A histidine, next to a tyrosine on a short β-strand near the N terminus, marks the site considered here on a bacterial metal-binding protein. The binder is a nanobody (VHH) of 119 residues.

Target sequence: MTQPAKIYHHAYFTNQQIADLIQSQAITIGGNKNLKIYGTLKCKSGKRMKRKNRVFFKSEQDAIACGYRPCGNCMRQAYLNNNSAKTD

Starting binder sequence: QVQLQESGGGLVQAGGSLRLSCAASGITFSGNSTAWYRQTPGKQRERIAIIYSGGEIAYVDSVKGRFTISRDDAKNTMYLQMNSLIPEDTAVYYCNLVWNDPPVTWYFWGRGTQVTVSS

In silico complex, binder last:
């Protein structure tokens, strides 16, 4: 049985709710829904992103399942591995 | 509990046709965005056909004119009619339902069904 993936949309949460989700590890990955890229929660590109474009995931696996790719800046190793798999 | 189950895959000669089905339980297709994806080894899943929540249908260029997505909301089942199949269509085909339940969006997936097109 496959588990569903969730996308948490920043625009619907208060700052405190996001802080609570981070503390509980309900989210560990951020993303840009327009660019379909994901990165760590500490990525500077994510911090300057508008709330309407910012999303969160529980895990890297969830981000990948939703069609997101690793950000080349803050997910460098995952980005390089992804490009290797796509060189066909 | 939400479950999506694909069926109708198999082996077919090039030029042939297959019809895939996806039955849903625990959630309805009606009112939600629903799609077919396919995946070959070593590549990410590709969305090839979608019915948006408003009913609009779109296809990627590689399948336009050959594949038809449809949905029977009374049976809660989605279909993919695949005609004029070519070996490049060989893949695992996945049923997808996207439920926009603010503050989250849920992506539900089936287990996939293999389609193999022999030359």

All structures and effects on binding come from computed models of the complex and their evaluation, not from measurement. Residues are numbered sequentially along each chain, rather than by an antibody convention. Each mutant carries one swap in the binder and is compared with the current lead. At first this is the starting design, which the models cannot place reliably on the target.

With P103F in place in CDR3, the binder is predicted to underperform the current lead. Neither the proline nor the phenylalanine version settles into a dependable position, so contacts cannot explain the loss. Proline stays.

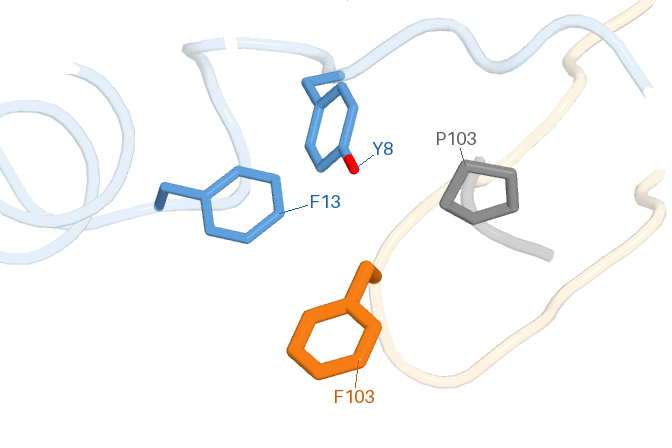
P103F near target Y8 and F13, with the old binder laid onto the new pose, the old side chain gray, the new one orange and target residues blue. In every panel, a dashed line is a polar contact in that particular model; the text counts only contacts that most of the models share.

The CDR3 swap P102K leaves predicted affinity about as it is. The new lysine lies against target Y12, but this contact brings no clear advantage over the starting design, and the swap is not kept.

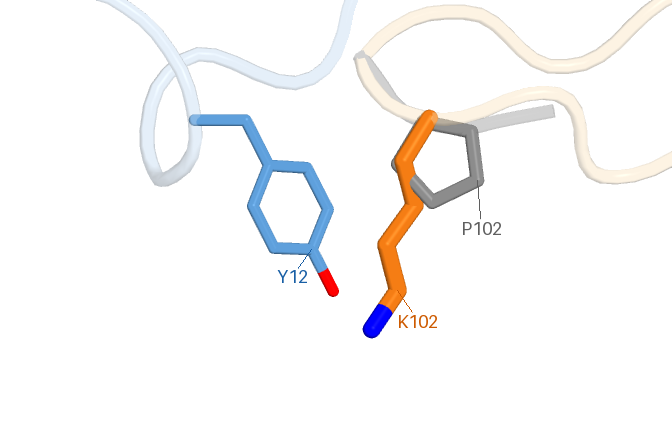
P102K beside target Y12.

Were the binder to take on Y107K in CDR3, the expected result would be a loss of binding. An aromatic ring gives way to a flexible, positively charged chain, though neither complex is modelled well enough to show a lost contact. Tyrosine remains.

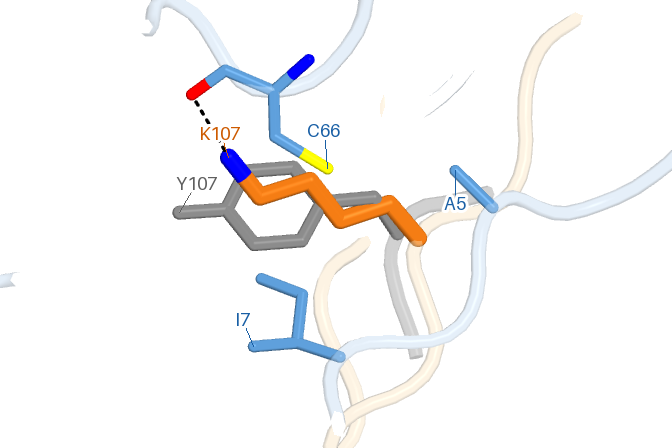
Y107K with target A5, I7 and C66.

When V104I is put into CDR3, computed affinity rises. The binder now has a credible placement, with I104 against K6 and Y8 of the target strand. Isoleucine keeps valine's β-branching, which suits an extended backbone, and its extra carbon may better cover the tyrosine ring and the aliphatic part of the lysine. This mutant becomes the current lead.

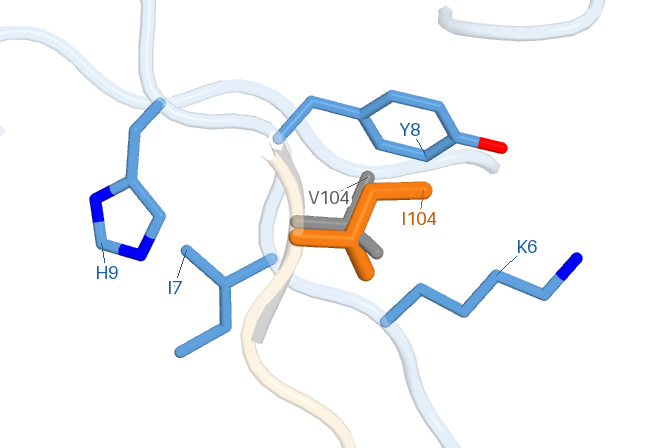
V104I with target K6, I7, Y8 and H9.

After P103V, the binder is predicted to bind far more loosely. In the current lead, P103 makes a backbone-to-backbone hydrogen bond with target H9 and rests against target Y12 and F13. With valine, the placement becomes uncertain. A branched or bulky side chain may fit poorly beside these rings, which would also agree with P103F. The swap is dropped.

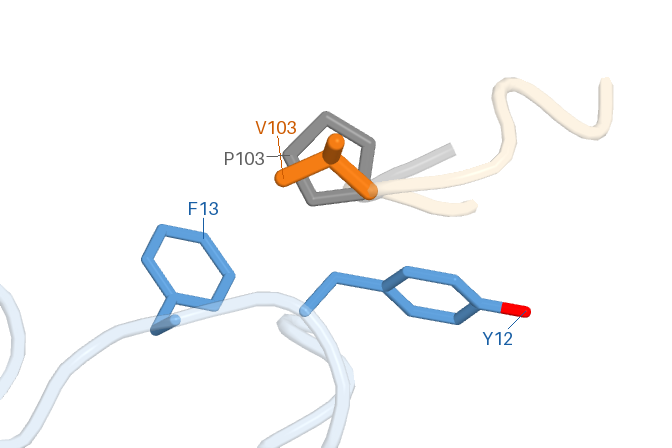
P103V beside target Y12 and F13.

With T105M in CDR3, the modelled binder falls far short of the current lead. T105 pairs its backbone with that of target I7, lies against the same residue and hydrogen-bonds to target H9. Methionine is longer, unbranched and has no hydroxyl, so it probably cannot reproduce this arrangement, and the mutant has no reliable binding mode. Threonine stays.

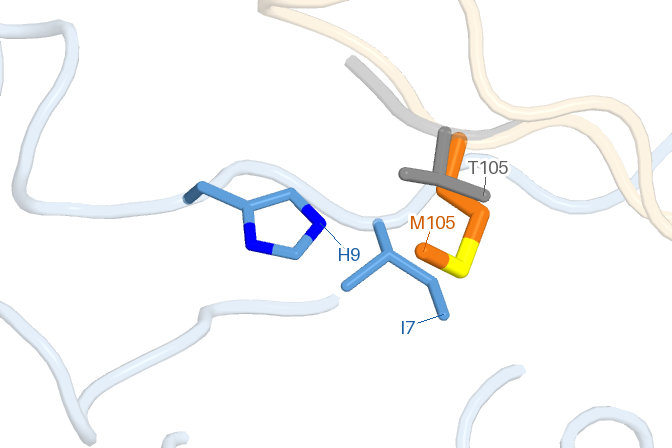
T105M with target I7 and H9.

The swap Y107L weakens predicted affinity. Y107 shares a backbone hydrogen bond with target A5 and covers a nonpolar patch formed by target A5, I7 and C66. The leucine mutant cannot be positioned with confidence, which suggests that hydrophobicity alone does not replace a broad, flat ring. The current lead is unchanged.

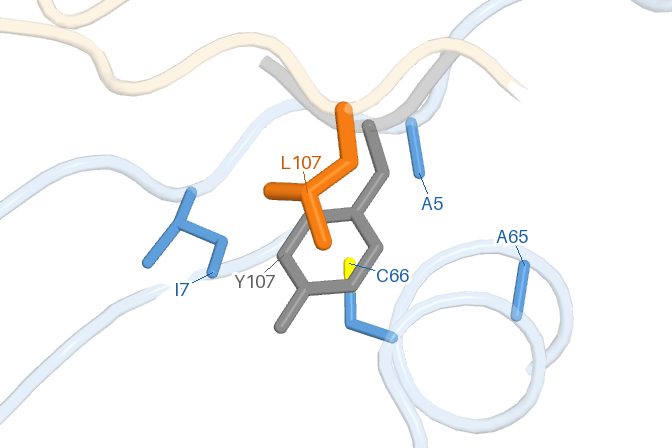
Y107L with target A5, I7, A65 and C66.

Were the binder to take on P102G, the predicted result would be an improvement in binding. Proline sits against target Y12, whereas glycine only grazes target H9 and Y12, so added contact does not explain the gain. Glycine's backbone freedom may instead help the following residues settle along the target strand. The swap joins V104I in the current lead.

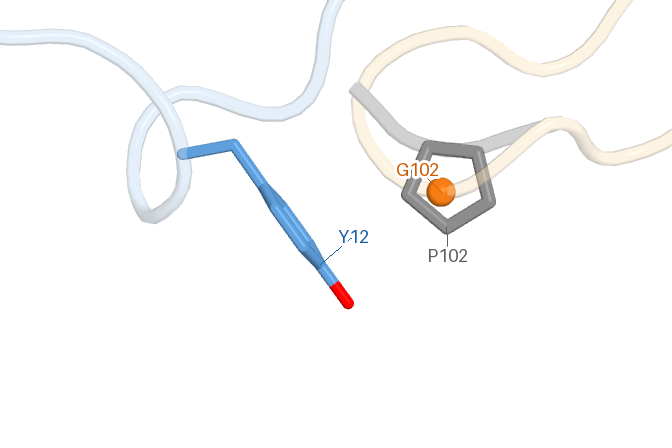
P102G beside target Y12.

When Y107D is put into the binder, computed affinity falls sharply. The tyrosine's backbone bond to target A5 and its contacts with target A5, I7 and C66 give way to a poorly defined complex. Aspartate offers little nonpolar surface, and burying its charge against this patch is probably costly. It is not kept.

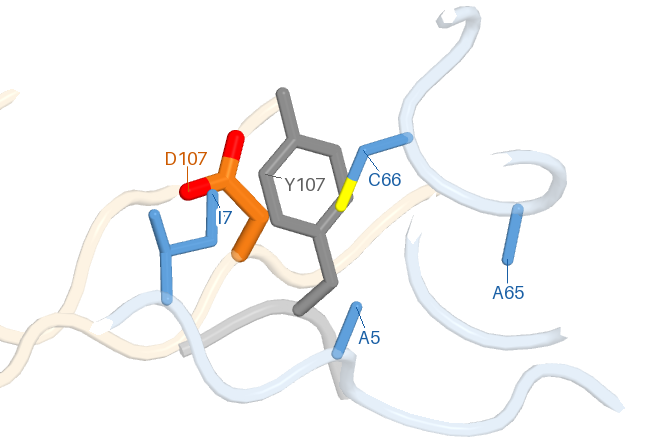
Y107D with target A5, I7, A65 and C66.

After G102S, the binder is expected to bind much more loosely. G102 makes only glancing contact with target H9 and Y12, yet with serine the models no longer find a dependable placement. So large an effect from so small a side chain may reflect a conformational requirement of the loop. Glycine remains.

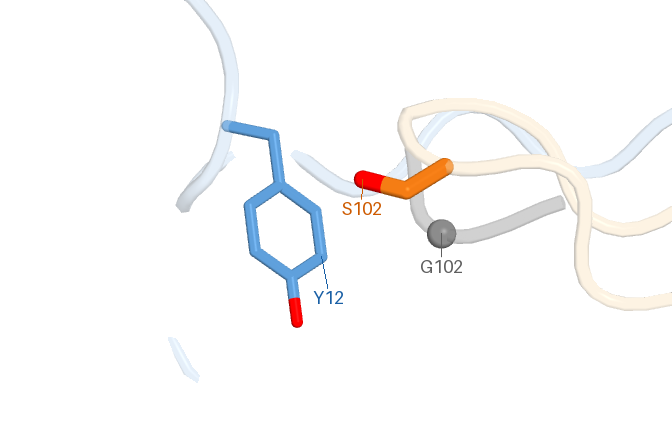
G102S beside target Y12.

For P103A, the predicted consequence for complex formation is little or no difference. Alanine preserves both the backbone hydrogen bond to target H9 and the contacts with target Y12 and F13. Given the valine and phenylalanine results, compactness seems to matter more than the proline ring itself. The current lead keeps proline.

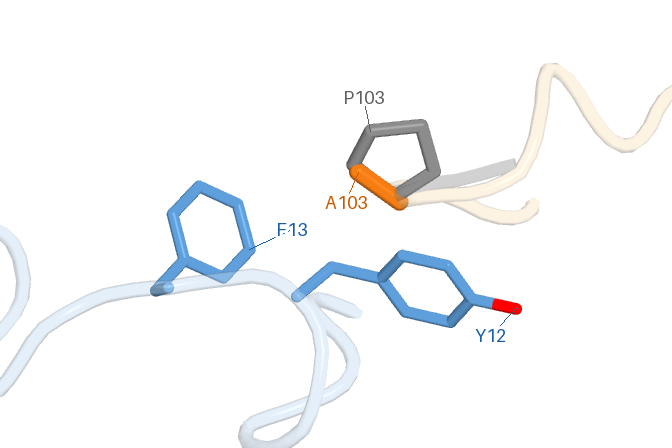
P103A beside target Y12 and F13.

With A58E in place in CDR2, the binder roughly matches the current lead in predicted binding. Neither alanine nor glutamate touches the target consistently, so the added charge probably lies outside the interface. The swap is not carried forward.

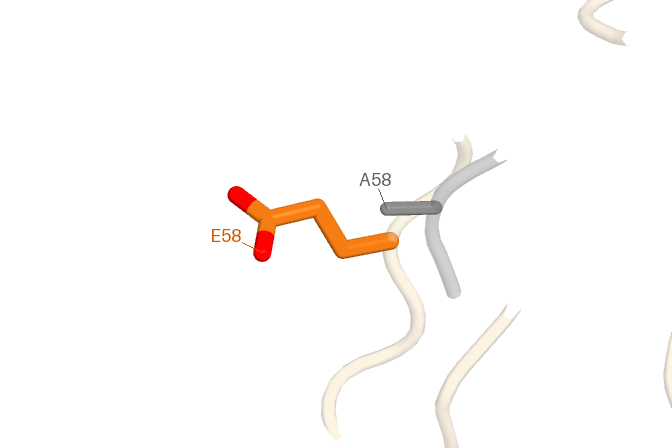
A58E, with no target residue close enough to be drawn.

The swap T105V greatly weakens computed affinity. Valine is nearly the same shape as threonine but has a methyl in place of the hydroxyl. Where threonine engages target I7 and hydrogen-bonds to target H9, valine leaves the binder without a trustworthy placement. Together with T105M, this suggests that the hydroxyl, likely through its bond to the histidine, is important. Threonine stays.

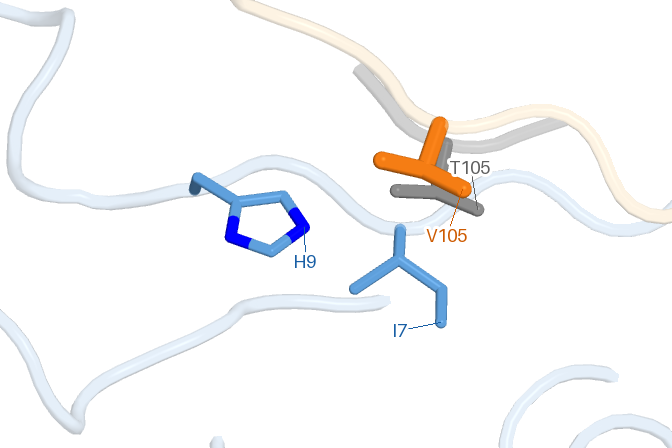
T105V with target I7 and H9.

Were the binder to take on F108V in CDR3, the expected result would be a large loss of binding. F108 rests on target P4, and aromatic faces often pair favorably with proline rings. Valine probably lacks the reach and surface to do the same, and the complex becomes ill defined. Phenylalanine is retained.

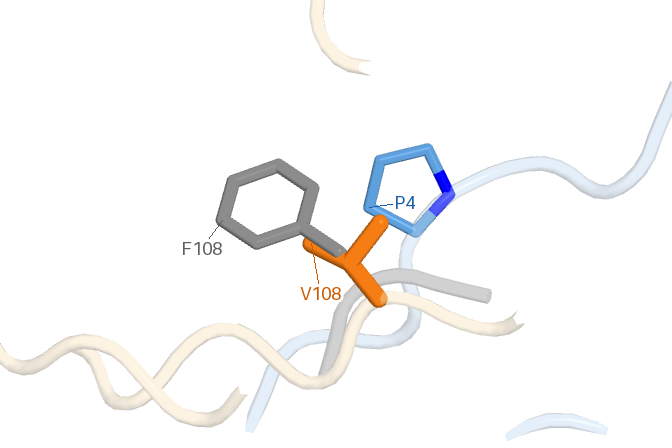
F108V beside target P4.

When I104T is put into the binder, predicted affinity falls. Isoleucine contacts both K6 and Y8 of the target, while threonine keeps only Y8. Valine, threonine and isoleucine are all β-branched, so the advantage of isoleucine seems to lie in its greater nonpolar reach. It stays in the current lead.

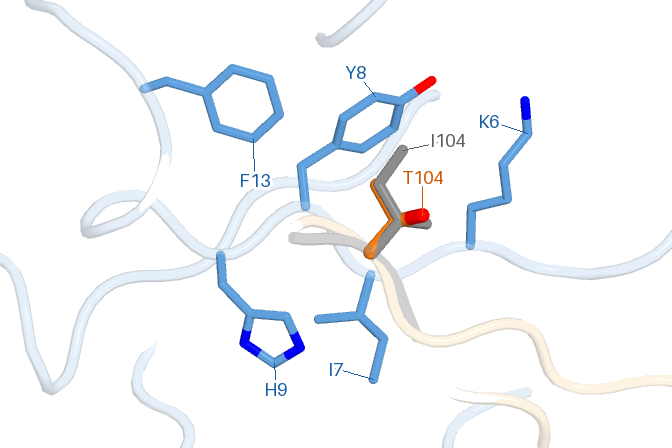
I104T with target K6, I7, Y8, H9 and F13.

After G102N, the binder is predicted to bind far more loosely. Asparagine presses against target Y12, which glycine only brushes, but binder T105 loses its close packing with target I7. The local contact may come at the cost of shifting the loop along the strand. The swap is discarded.

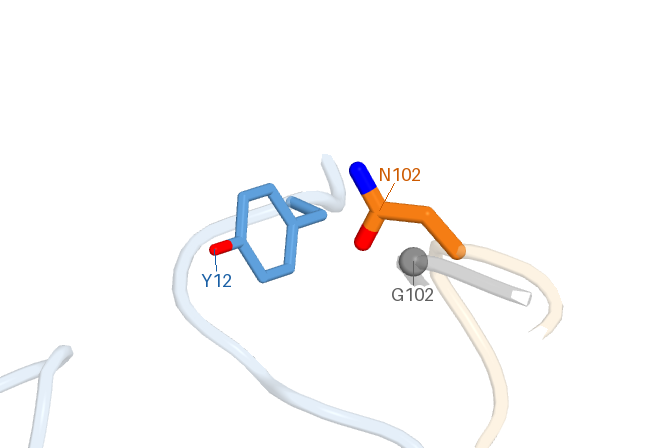
G102N beside target Y12.

For W106R in CDR3, the computed consequence for complex formation is a loss. Tryptophan lies against target P4 and K6. Arginine still touches P4 but brings its positive charge close to that of K6, probably replacing favorable packing with repulsion. Tryptophan remains.

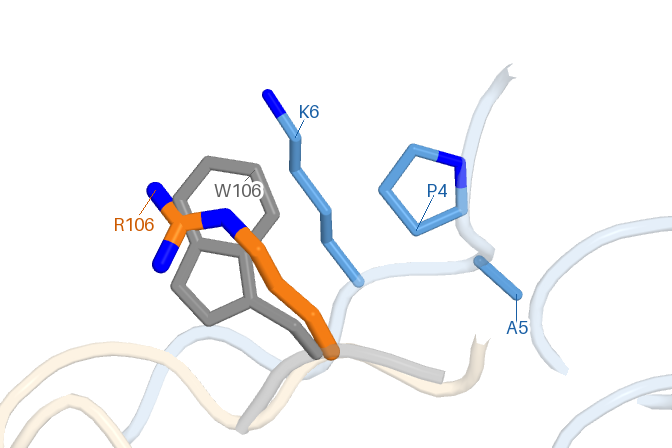
W106R with target P4, A5 and K6.

With Y107W in place, the binder is predicted to outperform the current lead. Tryptophan keeps the backbone hydrogen bond to target A5 and the contacts with target A5, I7 and C66. Since the partners are unchanged, the gain may come from the larger ring covering them more fully, consistent with the losses for lysine, leucine and aspartate. The swap is kept.

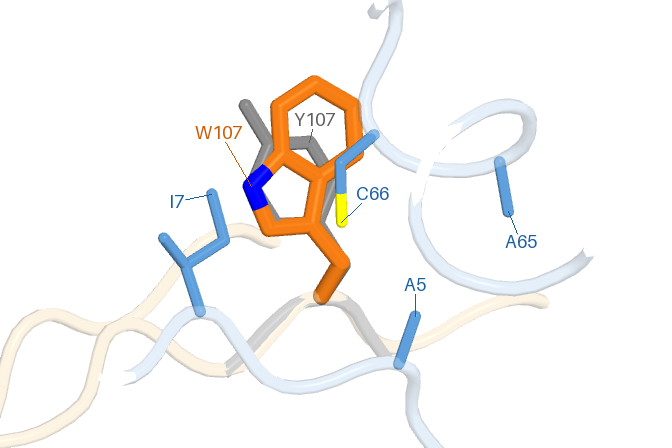
Y107W with target A5, I7, A65 and C66.

The best design overall combines P102G, V104I and Y107W. Its predicted binding is far better than that of the starting design, although the modelled interface is only moderately certain.

Final binder sequence: QVQLQESGGGLVQAGGSLRLSCAASGITFSGNSTAWYRQTPGKQRERIAIIYSGGEIAYVDSVKGRFTISRDDAKNTMYLQMNSLIPEDTAVYYCNLVWNDGPITWWFWGRGTQVTVSS

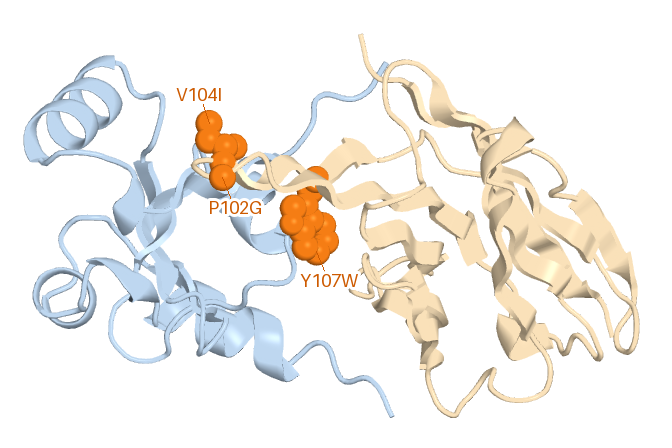
The whole final complex, with the target pale blue, the binder pale orange and the side chains that differ from the start as orange spheres.

The predictions favor a binder whose CDR3 runs alongside the target's N-terminal strand, with backbone hydrogen bonds from binder positions 103, 105 and 107 to target H9, I7 and A5, respectively. The framework adds hydrogen bonds from binder Q44 to target N82 and from binder W109 to target T2, although no swap tests either.

Along the binder loop, the models prefer glycine at 102 and a compact proline or alanine at 103, beside target Y12 and F13. They favor isoleucine at 104 to span target K6 and Y8, and threonine at 105 to combine packing against target I7 with a hydrogen bond to target H9. An aromatic run follows, with tryptophan at 106 against target P4 and K6, tryptophan at 107 over target A5, I7 and C66, and phenylalanine at 108 on target P4.

The same predictions argue against serine or asparagine at binder position 102, branched or bulky side chains at 103, shorter or more polar ones at 104, and removal of the hydroxyl at 105. They also disfavor a positive charge at 106 near target K6, a charged or aliphatic residue at 107, and a small aliphatic one in place of the ring at 108.